# Binder edits against a Bacillaceae GIY-YIG nuclease family protein

A phenylalanine projecting from a helix marked the centre of the site on this target, a GIY-YIG nuclease family protein from Bacillaceae. The starting design was a 66-residue minibinder. All structures and binding effects described here were computed, and none was measured.

Target sequence: MDKQQLKRDYKQTHTLMGVYTITNLVNSKMYVGSSMDLAKIINRHQFELKFKTHFNKDLQKEWDLYGKDNFSFQILEKIKPEEEIVLDYNDLNKYTNRIRDLEEKWHEALRADDKYVVKI

Starting binder: MTEEEVIKTTATMNAEQRKKFFIKFIQENDFSEYGVTADTIRAFNEEELDFFLDFIAKVLRKRAAQ

The two are predicted to dock like this:
């Protein structure tokens, strides 16, 4: 019995990668980003904004001014890792490059749709 | 301390040890621009302590580049 393989399969099934936005609902400004773990990155942004440690000073200022209830966190696109993939250095780099490319594609698409969007 | 040294040093610490280390660290390394205080850090849960370590690492990387 391979309990280590079962644990890896379980983690892969529950980890979602992809592209997300944080939208200021007062001024419609969108901040686009990507992450290997969408649930974790949303929690991290909320922590950083709550405790005023966020490196994006524009987002931090807007959050402080307008309050958390005026921001929307949305996932634009998800990528699930393939179930047969054993995580190693090369597989991780492929997914990192894929979500970076996907983020840029969404950034350009939103700008082409005349949205006020910046990178997070 | 470098980003790598902070990560290695805190890797074996429990939550109370990390709070004590972080409180001393922000006082000795001038984190006053960020508004984080000892009281803030004392209230962190485990996940928040992990996020704060990553924040310290980002600040150290930024300062090393300048």
């Amino acid at each position: 019995m391979d309990k280590q393989q079962l644990k890896r399969d379980y983690k892969q099934t529950h980890t979602l990668m992809g592209v997300y936005t944080i939208t200021n609902l007062v001024n419609s400004k969108m901040y686009v980003g990507s992450s290997m773990d969408l649930a974790k990155i949303i929690n991290r942004h909320q922590f950083e904004l709550k405790f005023k440690t966020h490196f994006n000073k524009d987002l931090q200022k807007e959050w402080d001014l307008y309050g958390k209830d005026n921001f929307s966190f949305q996932i634009l696109e998800k990528i699930k890792p393939e179930e047969e993939i054993v995580l190693d250095y090369n597989d991780l780099n492929k997914y990192t490059n894929r979500i970076r490319d996907l983020e840029e594609k969404w950034h350009e698409a939103l700008r082409a749709d005349d949205k006020y969007v910046v990178k997070i | 301390m470098t980003e790598e040294e902070v990560i290695k040093t805190t890797a074996t610490m429990n939550a109370e040890q990390r709070k004590k280390f972080f409180i001393k660290f922000i006082q000795e390394n001038d984190f006053s621009e960020y508004g984080v205080t000892a009281d803030t850090i004392r209230a962190f849960n485990e996940e928040e302590l992990d996020f704060f370590l990553d924040f310290i690492a980002k600040v150290l990387r930024k300062r090393a580049a300048q």

That central residue, target Phe47, formed a hydrophobic patch with target Phe51, one turn along. Around them lay the target's polar Lys40, Asn43, Arg44, Glu48 and Lys50, followed by Lys52 and Thr53 in a loop. Each mutant was made from the template, meaning the best binder up to that point.

## 1. Phe44Leu, Glu48Arg and Asp54Pro

Together, Phe44Leu, Glu48Arg and Asp54Pro were predicted to leave the binder holding the target far less tightly, and were dropped. Binder Phe44 had touched both phenylalanines of the patch, binder Glu48 had rested on target Phe47, and binder Asp54 had formed a salt bridge with target Arg44. The mutant could not be placed reliably. Proline would remove that bridge and probably distort the binder's fourth helix, but no edit could be blamed individually.

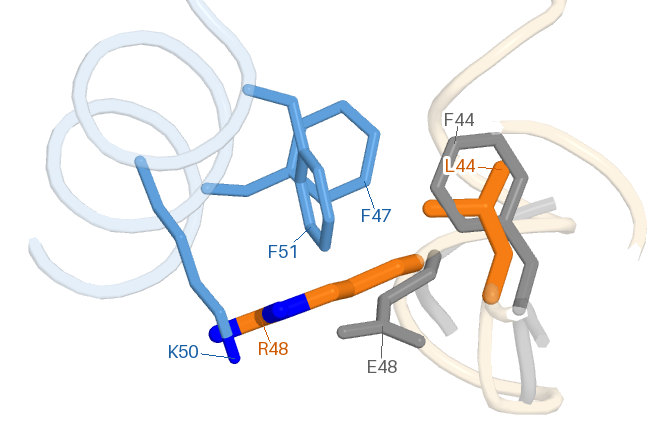
Glu48Arg and Phe44Leu overlaid on the earlier pose, with old side chains gray, new ones orange and target Phe47, Lys50 and Phe51 blue. Each close-up shows one of several predicted models, with close polar atoms joined by dashes; some don't hold up in repeat predictions, and the text doesn't count them.

## 2. Thr40His

Predicted binding after Thr40His was better than that of the template, and the edit was kept. Both residues, in the binder's third helix, lay against target Phe51. A flat imidazole may have suited that aromatic neighbour, although it gained no new partner.

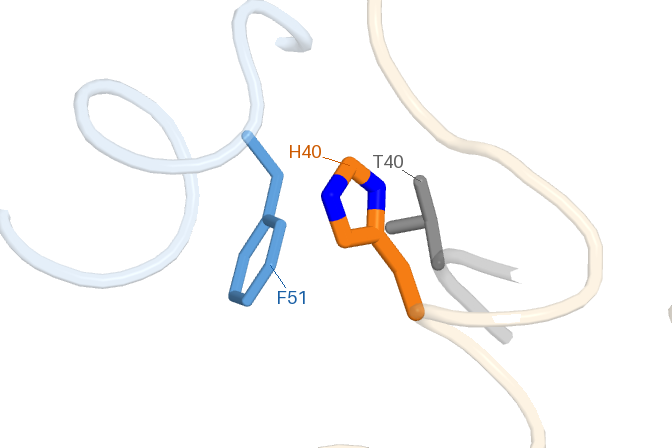
Thr40His beside target Phe51.

## 3. Phe51Gln

Following Phe51Gln, the binder was predicted to bind far more weakly, so the template stood. From the fourth helix, binder Phe51 had nestled among target Lys40, Asn43, Arg44 and Phe47. Glutamine reached only target Phe47. Lysine and arginine have long hydrocarbon stems, and a broad nonpolar ring probably covered them better than a polar amide could.

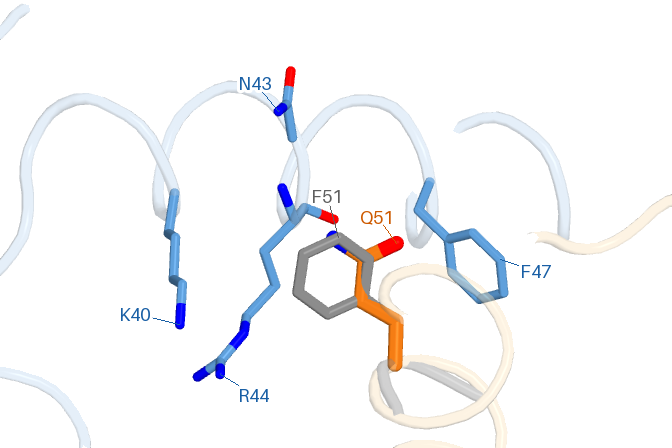
Phe51Gln with target Lys40, Asn43, Arg44 and Phe47, the old binder overlaid on the new pose.

## 4. Glu48Ile

Glu48Ile was expected to leave the binder far less tightly bound, and was discarded. The glutamate, in the binder's fourth helix, had leaned on target Phe47, while isoleucine gave no dependable arrangement of the complex. Extra hydrophobicity beside an aromatic ring was therefore no guarantee of a gain. The lost charge or the branched shape may have been responsible.

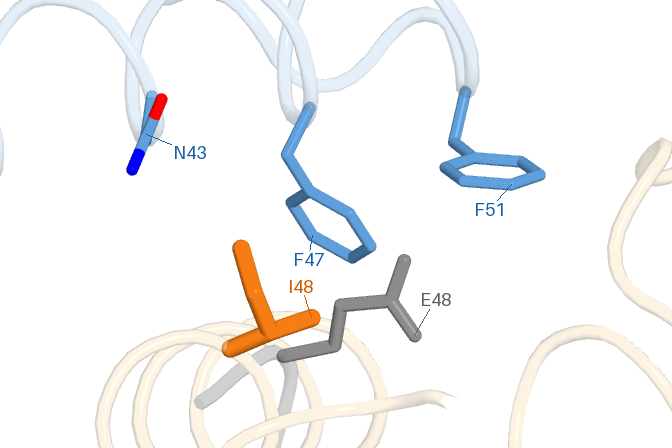
Glu48Ile near target Asn43, Phe47 and Phe51.

## 5. His40Arg

Modelled binding after His40Arg was far worse than that of the template, which kept its histidine. That ring had touched target Phe51, whereas the mutant's position on the target was uncertain. A long, positive side chain was perhaps a poor match for a hydrophobic spot flanked by target Lys50 and Lys52.

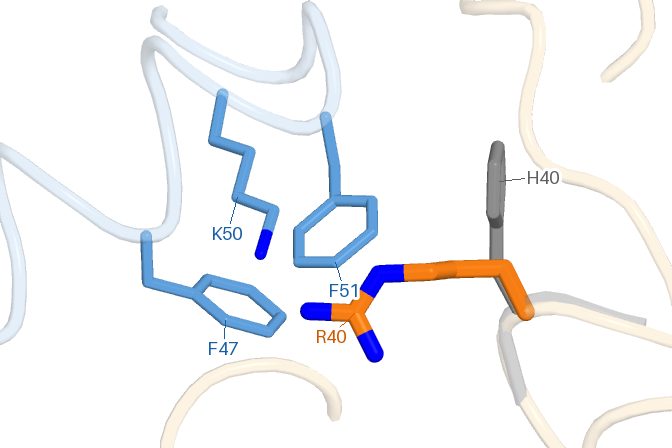
His40Arg overlaid on the earlier pose, with target Phe47, Lys50 and Phe51.

## 6. Lys20Ala, Phe44Met and Phe52Met

Following Lys20Ala, Phe44Met and Phe52Met, the binder was predicted to bind more strongly, and all three edits entered the template. Binder position 20, in the second helix, had no lasting target contact in either form. In a binder loop, Met44 kept target Phe47 but gave up target Phe51, and Met52 in the fourth helix met target Phe47 as its predecessor had.

Elsewhere, binder Val36 gained target Phe51, while binder Phe55 and Lys58 left the target's own Phe55. Flexible methionines may have let the binder settle differently around the patch, but the credit could not be divided among the edits.

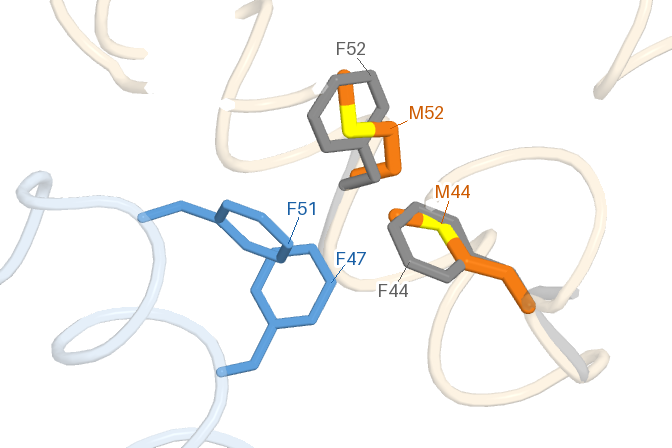
Phe44Met and Phe52Met with target Phe47 and Phe51, the old binder overlaid on the new pose.

## 7. Phe55Met

Phe55Met was predicted to leave the binder holding the target more tightly, and was carried forward. Both side chains, in the fourth helix, touched target Phe47, Phe51 and Thr53, and binder Lys58 now added a hydrogen bond to the backbone of target Thr53. The slimmer methionine plausibly preserved the hydrophobic cover while letting the helix approach the target loop.

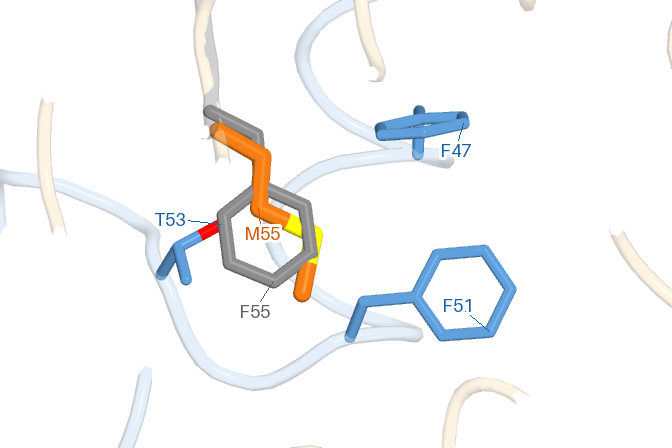
Phe55Met against target Phe47, Phe51 and Thr53.

## 8. His40Thr

Computed binding after His40Thr was about on par with that of the template, so histidine stayed. Either residue rested on target Phe51. Histidine's earlier advantage was no longer evident, which suggested that it had depended on surrounding binder residues that had since changed.

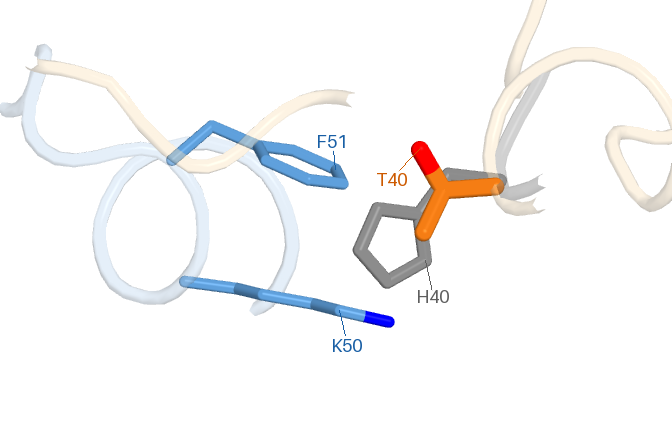
His40Thr near target Lys50 and Phe51.

## 9. Met44Tyr

Following Met44Tyr, the binder was expected to bind far more weakly, and methionine was retained. This loop residue had touched target Phe47, but with tyrosine no trustworthy complex emerged. Since phenylalanine had fitted here in earlier templates, the likely difficulty was the added hydroxyl, which needs both room and a hydrogen-bonding partner.

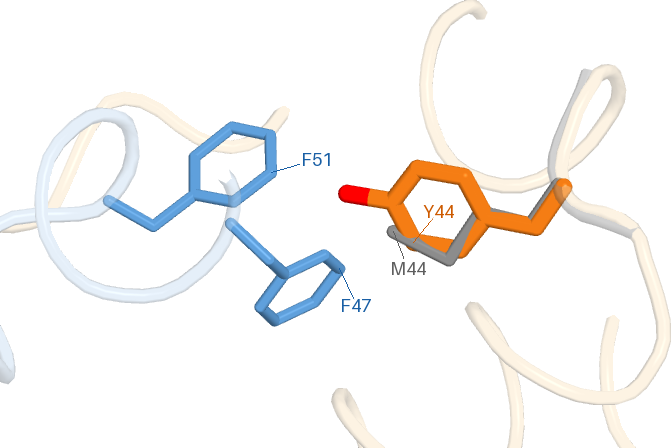
Met44Tyr overlaid on the earlier pose, with target Phe47 and Phe51.

## 10. Val36Ile

Val36Ile was predicted to leave the binder about as tightly bound as before, and was not adopted. Both branched side chains reached from a binder loop to target Phe51. The extra carbon apparently found room without adding anything useful.

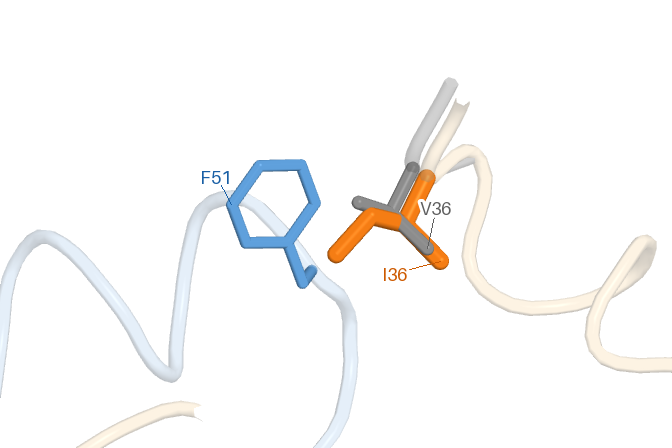
Val36Ile beside target Phe51.

## 11. Tyr34His

Modelled binding after Tyr34His was roughly level with that of the template, which remained unchanged. The loop tyrosine had lain across target Lys52 and Thr53, whereas histidine hydrogen-bonded to the backbone of target Phe51 and Lys52. Meanwhile binder Met55 lost target Phe47, and binder Lys58 lost its bond to target Thr53. The gains and losses may have cancelled.

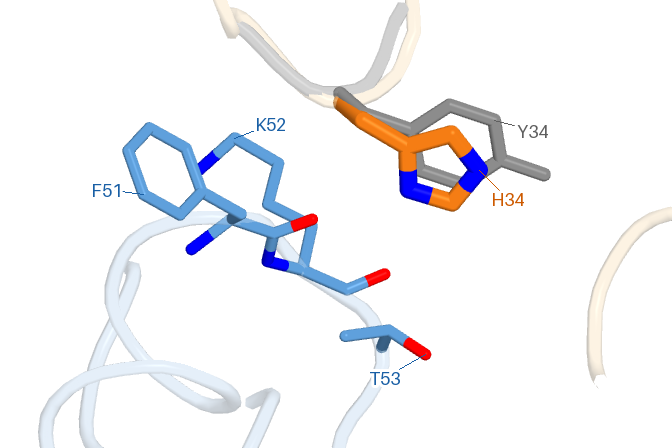
Tyr34His with target Phe51, Lys52 and Thr53.

## 12. Glu48Arg

Following Glu48Arg alone, the binder was predicted to bind far more weakly, and the edit was rejected. Glutamate had touched target Phe47, while the arginine mutant had no well-defined placement. Reversing the charge near a target helix rich in lysine and arginine could have been costly, although binder Glu48 had shown no salt bridge to the target.

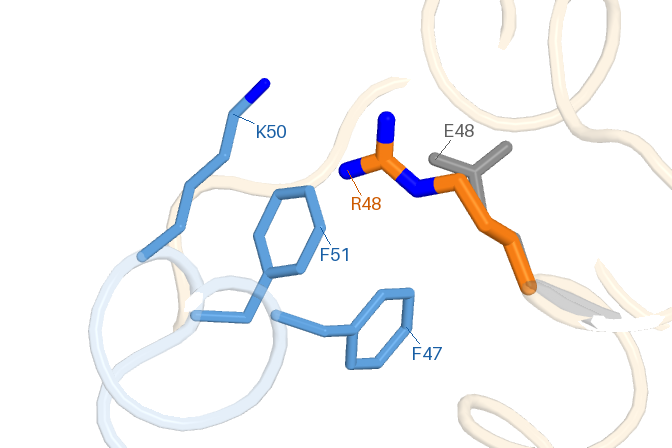
Glu48Arg overlaid on the earlier pose, with target Phe47, Lys50 and Phe51.

## 13. His40Leu

His40Leu was expected to leave the binder holding on about as tightly, and the template stood. Leucine lay against target Phe51 just as histidine and threonine had. In this template, the contact seemed to require neither a ring nor a polar group.

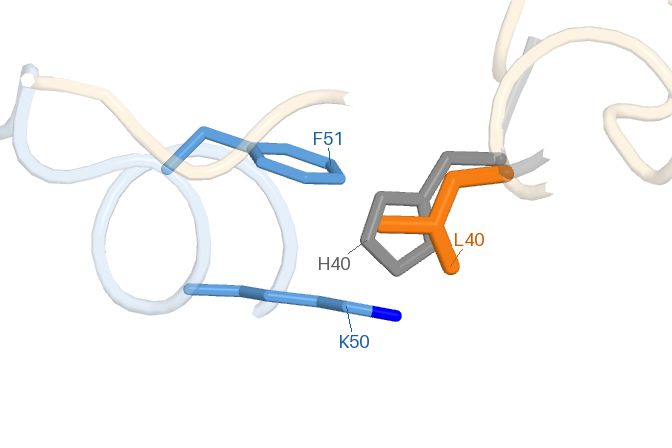
His40Leu near target Lys50 and Phe51.

## 14. His40Ser, Met44Phe and Phe51Trp

Predicted binding after His40Ser, Met44Phe and Phe51Trp was worse than that of the template, and none was kept. Binder Ser40 still touched target Phe51, and binder Phe44 reached both rings of the patch. Binder Trp51 retained target Asn43, Arg44 and Phe47 but lost target Lys40.

Binder Glu47 traded its hydrogen bond with target Asn43 for a salt bridge with target Lys40, and binder Met52 and Met55 both lost target Phe47. The bulky indole may have nudged the fourth helix away, though the edits were not separated here.

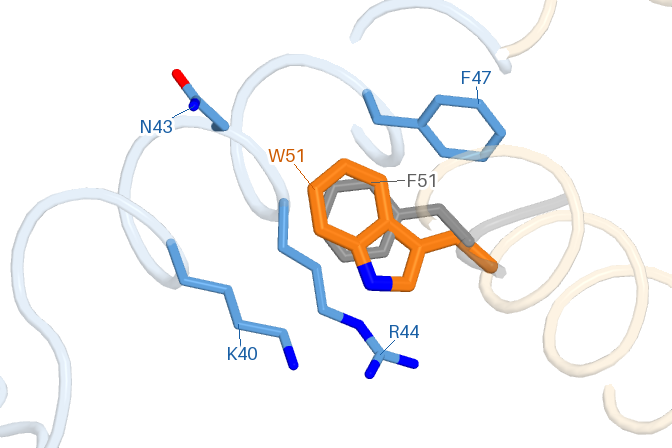
Phe51Trp among target Lys40, Asn43, Arg44 and Phe47.

## 15. Met44Phe

Following Met44Phe alone, the binder was computed to bind about as strongly as before, so methionine stayed. Phenylalanine kept target Phe47 and added target Phe51, with no evident benefit. This suggested that the previous mutant's decline involved its serine or tryptophan, and that Phe44Met alone was unlikely to explain the gain in mutant 6.

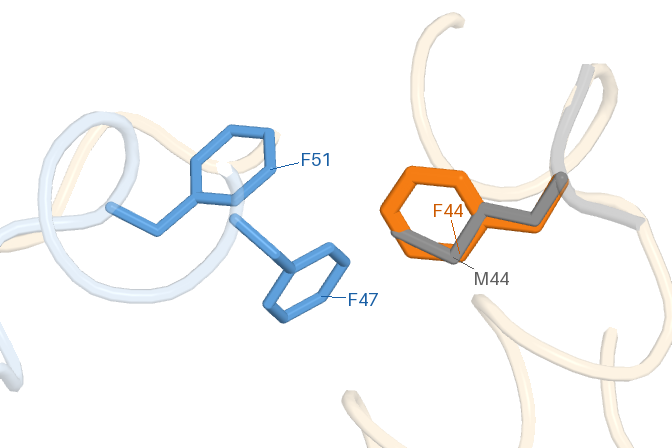
Met44Phe against target Phe47 and Phe51.

## 16. Tyr34Gly

Tyr34Gly was predicted to leave the binder less tightly bound, and was dropped. Where tyrosine had covered target Lys52 and Thr53, glycine only grazed target Lys50, Phe51 and Lys52. Binder Met55 also lost target Phe47, but that had happened with Tyr34His at no net cost. The missing side chain or a floppier loop was therefore the likelier cause.

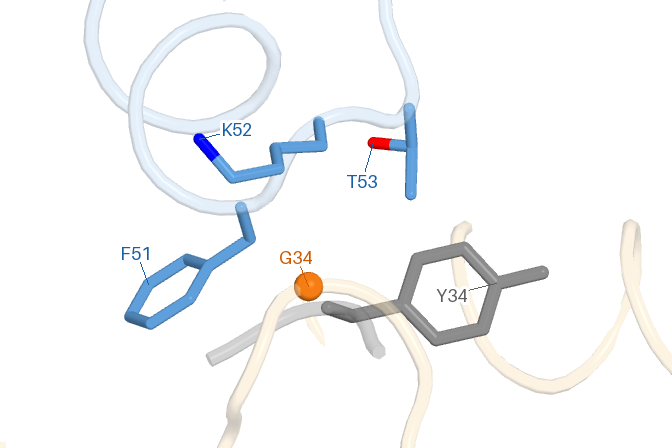
Tyr34Gly with target Phe51, Lys52 and Thr53.

## 17. Glu48Val

Modelled binding after Glu48Val was far worse than that of the template, so the glutamate resting on target Phe47 remained. The mutant could not be positioned with any certainty. Valine and isoleucine branch close to the backbone, which suits helices poorly, but that would not account for arginine. All three removed the negative charge, a plausible shared cause that the contacts did not confirm.

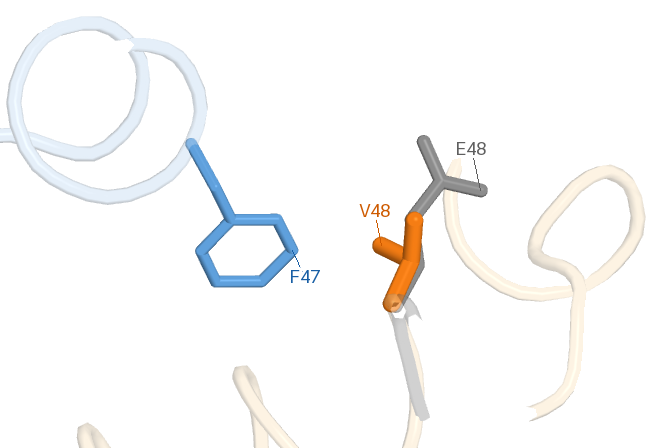
Glu48Val overlaid on the earlier pose, with target Phe47.

## 18. Val36Leu, Phe51Glu and Val59Leu

Following Val36Leu, Phe51Glu and Val59Leu, the binder was predicted to bind far more weakly, and the mutant was set aside. Binder Leu36 kept target Phe51, while Leu59 in the fourth helix lost valine's faint touch on target Thr53. Binder Glu51 formed salt bridges with target Lys40 and Arg44, but lay snugly against only target Arg44 and Phe47.

Binder Tyr34 also lost target Lys52, binder Met55 lost target Phe51, and binder Lys58 lost its backbone hydrogen bond. Surface salt bridges probably could not replace the buried ring, although the leucines may have contributed to the decline.

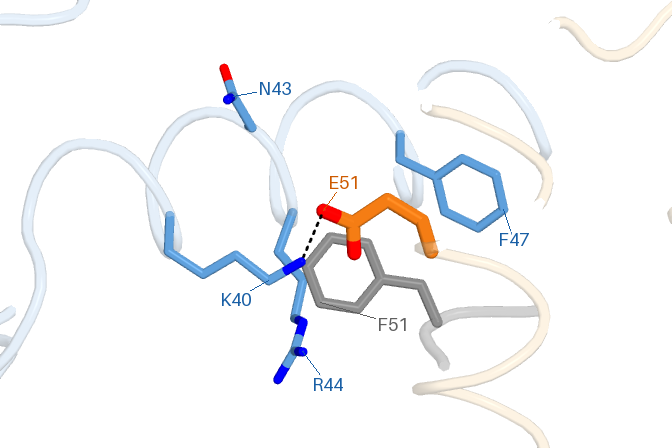
Phe51Glu among target Lys40, Asn43, Arg44 and Phe47.

## 19. His40Val, Glu48Met and Phe51Gln

His40Val, Glu48Met and Phe51Gln were expected to leave the binder far less tightly bound, and were discarded. Binder His40 had touched target Phe51, and binder Glu48 and Phe51 had both met target Phe47, but the mutant yielded no credible complex for comparison. Phe51Gln had already been very damaging alone in an earlier template, so little could be inferred about the other two edits.

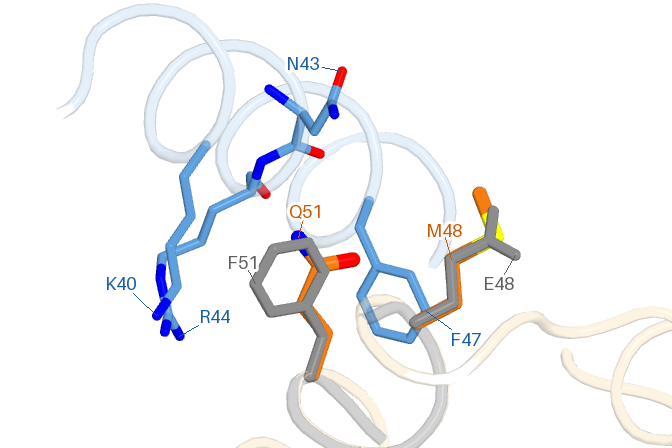
Phe51Gln and Glu48Met overlaid on the earlier pose, with target Lys40, Asn43, Arg44 and Phe47.

## The final design and what the target favored

The best design was mutant 7, which carried Lys20Ala, Thr40His, Phe44Met, Phe52Met and Phe55Met. Its predicted binding was far better than that of the starting binder, and its interface was modelled with confidence.

Final binder: MTEEEVIKTTATMNAEQRKAFFIKFIQENDFSEYGVTADHIRAMNEEELDFMLDMIAKVLRKRAAQ

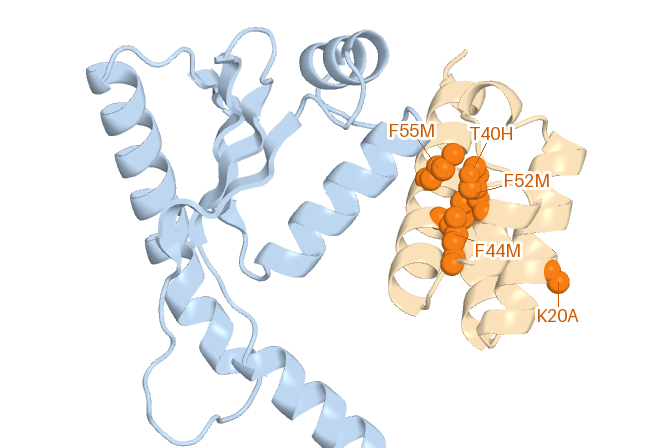
The whole final complex, with the target pale blue, the binder pale orange and side chains that differ from the start as orange spheres.

The predictions favored a binder that enclosed target Phe47 and Phe51, chiefly with its fourth helix. The strongest preferences there were phenylalanine at binder position 51, spanning target Lys40, Asn43, Arg44 and Phe47, and glutamate at binder position 48. Flexible methionine was preferred to phenylalanine at binder position 55, while support for methionine at 52 came only from a combined edit. At the rim, binder Glu47 hydrogen-bonded to target Asn43, binder Asp54 paired with target Arg44, and binder Lys58 engaged target Glu48 and the Thr53 backbone, though none was tested alone.

Other binder positions allowed more choice: tyrosine or histidine at 34, valine or isoleucine at 36, histidine, threonine or leucine at 40, and methionine or phenylalanine at 44. The predictions argued against glycine at 34, arginine at 40, tyrosine at 44, glutamine at 51, and isoleucine, valine or arginine at 48. Combined edits also cast doubt on methionine at 48, glutamate or tryptophan at 51, and proline at 54.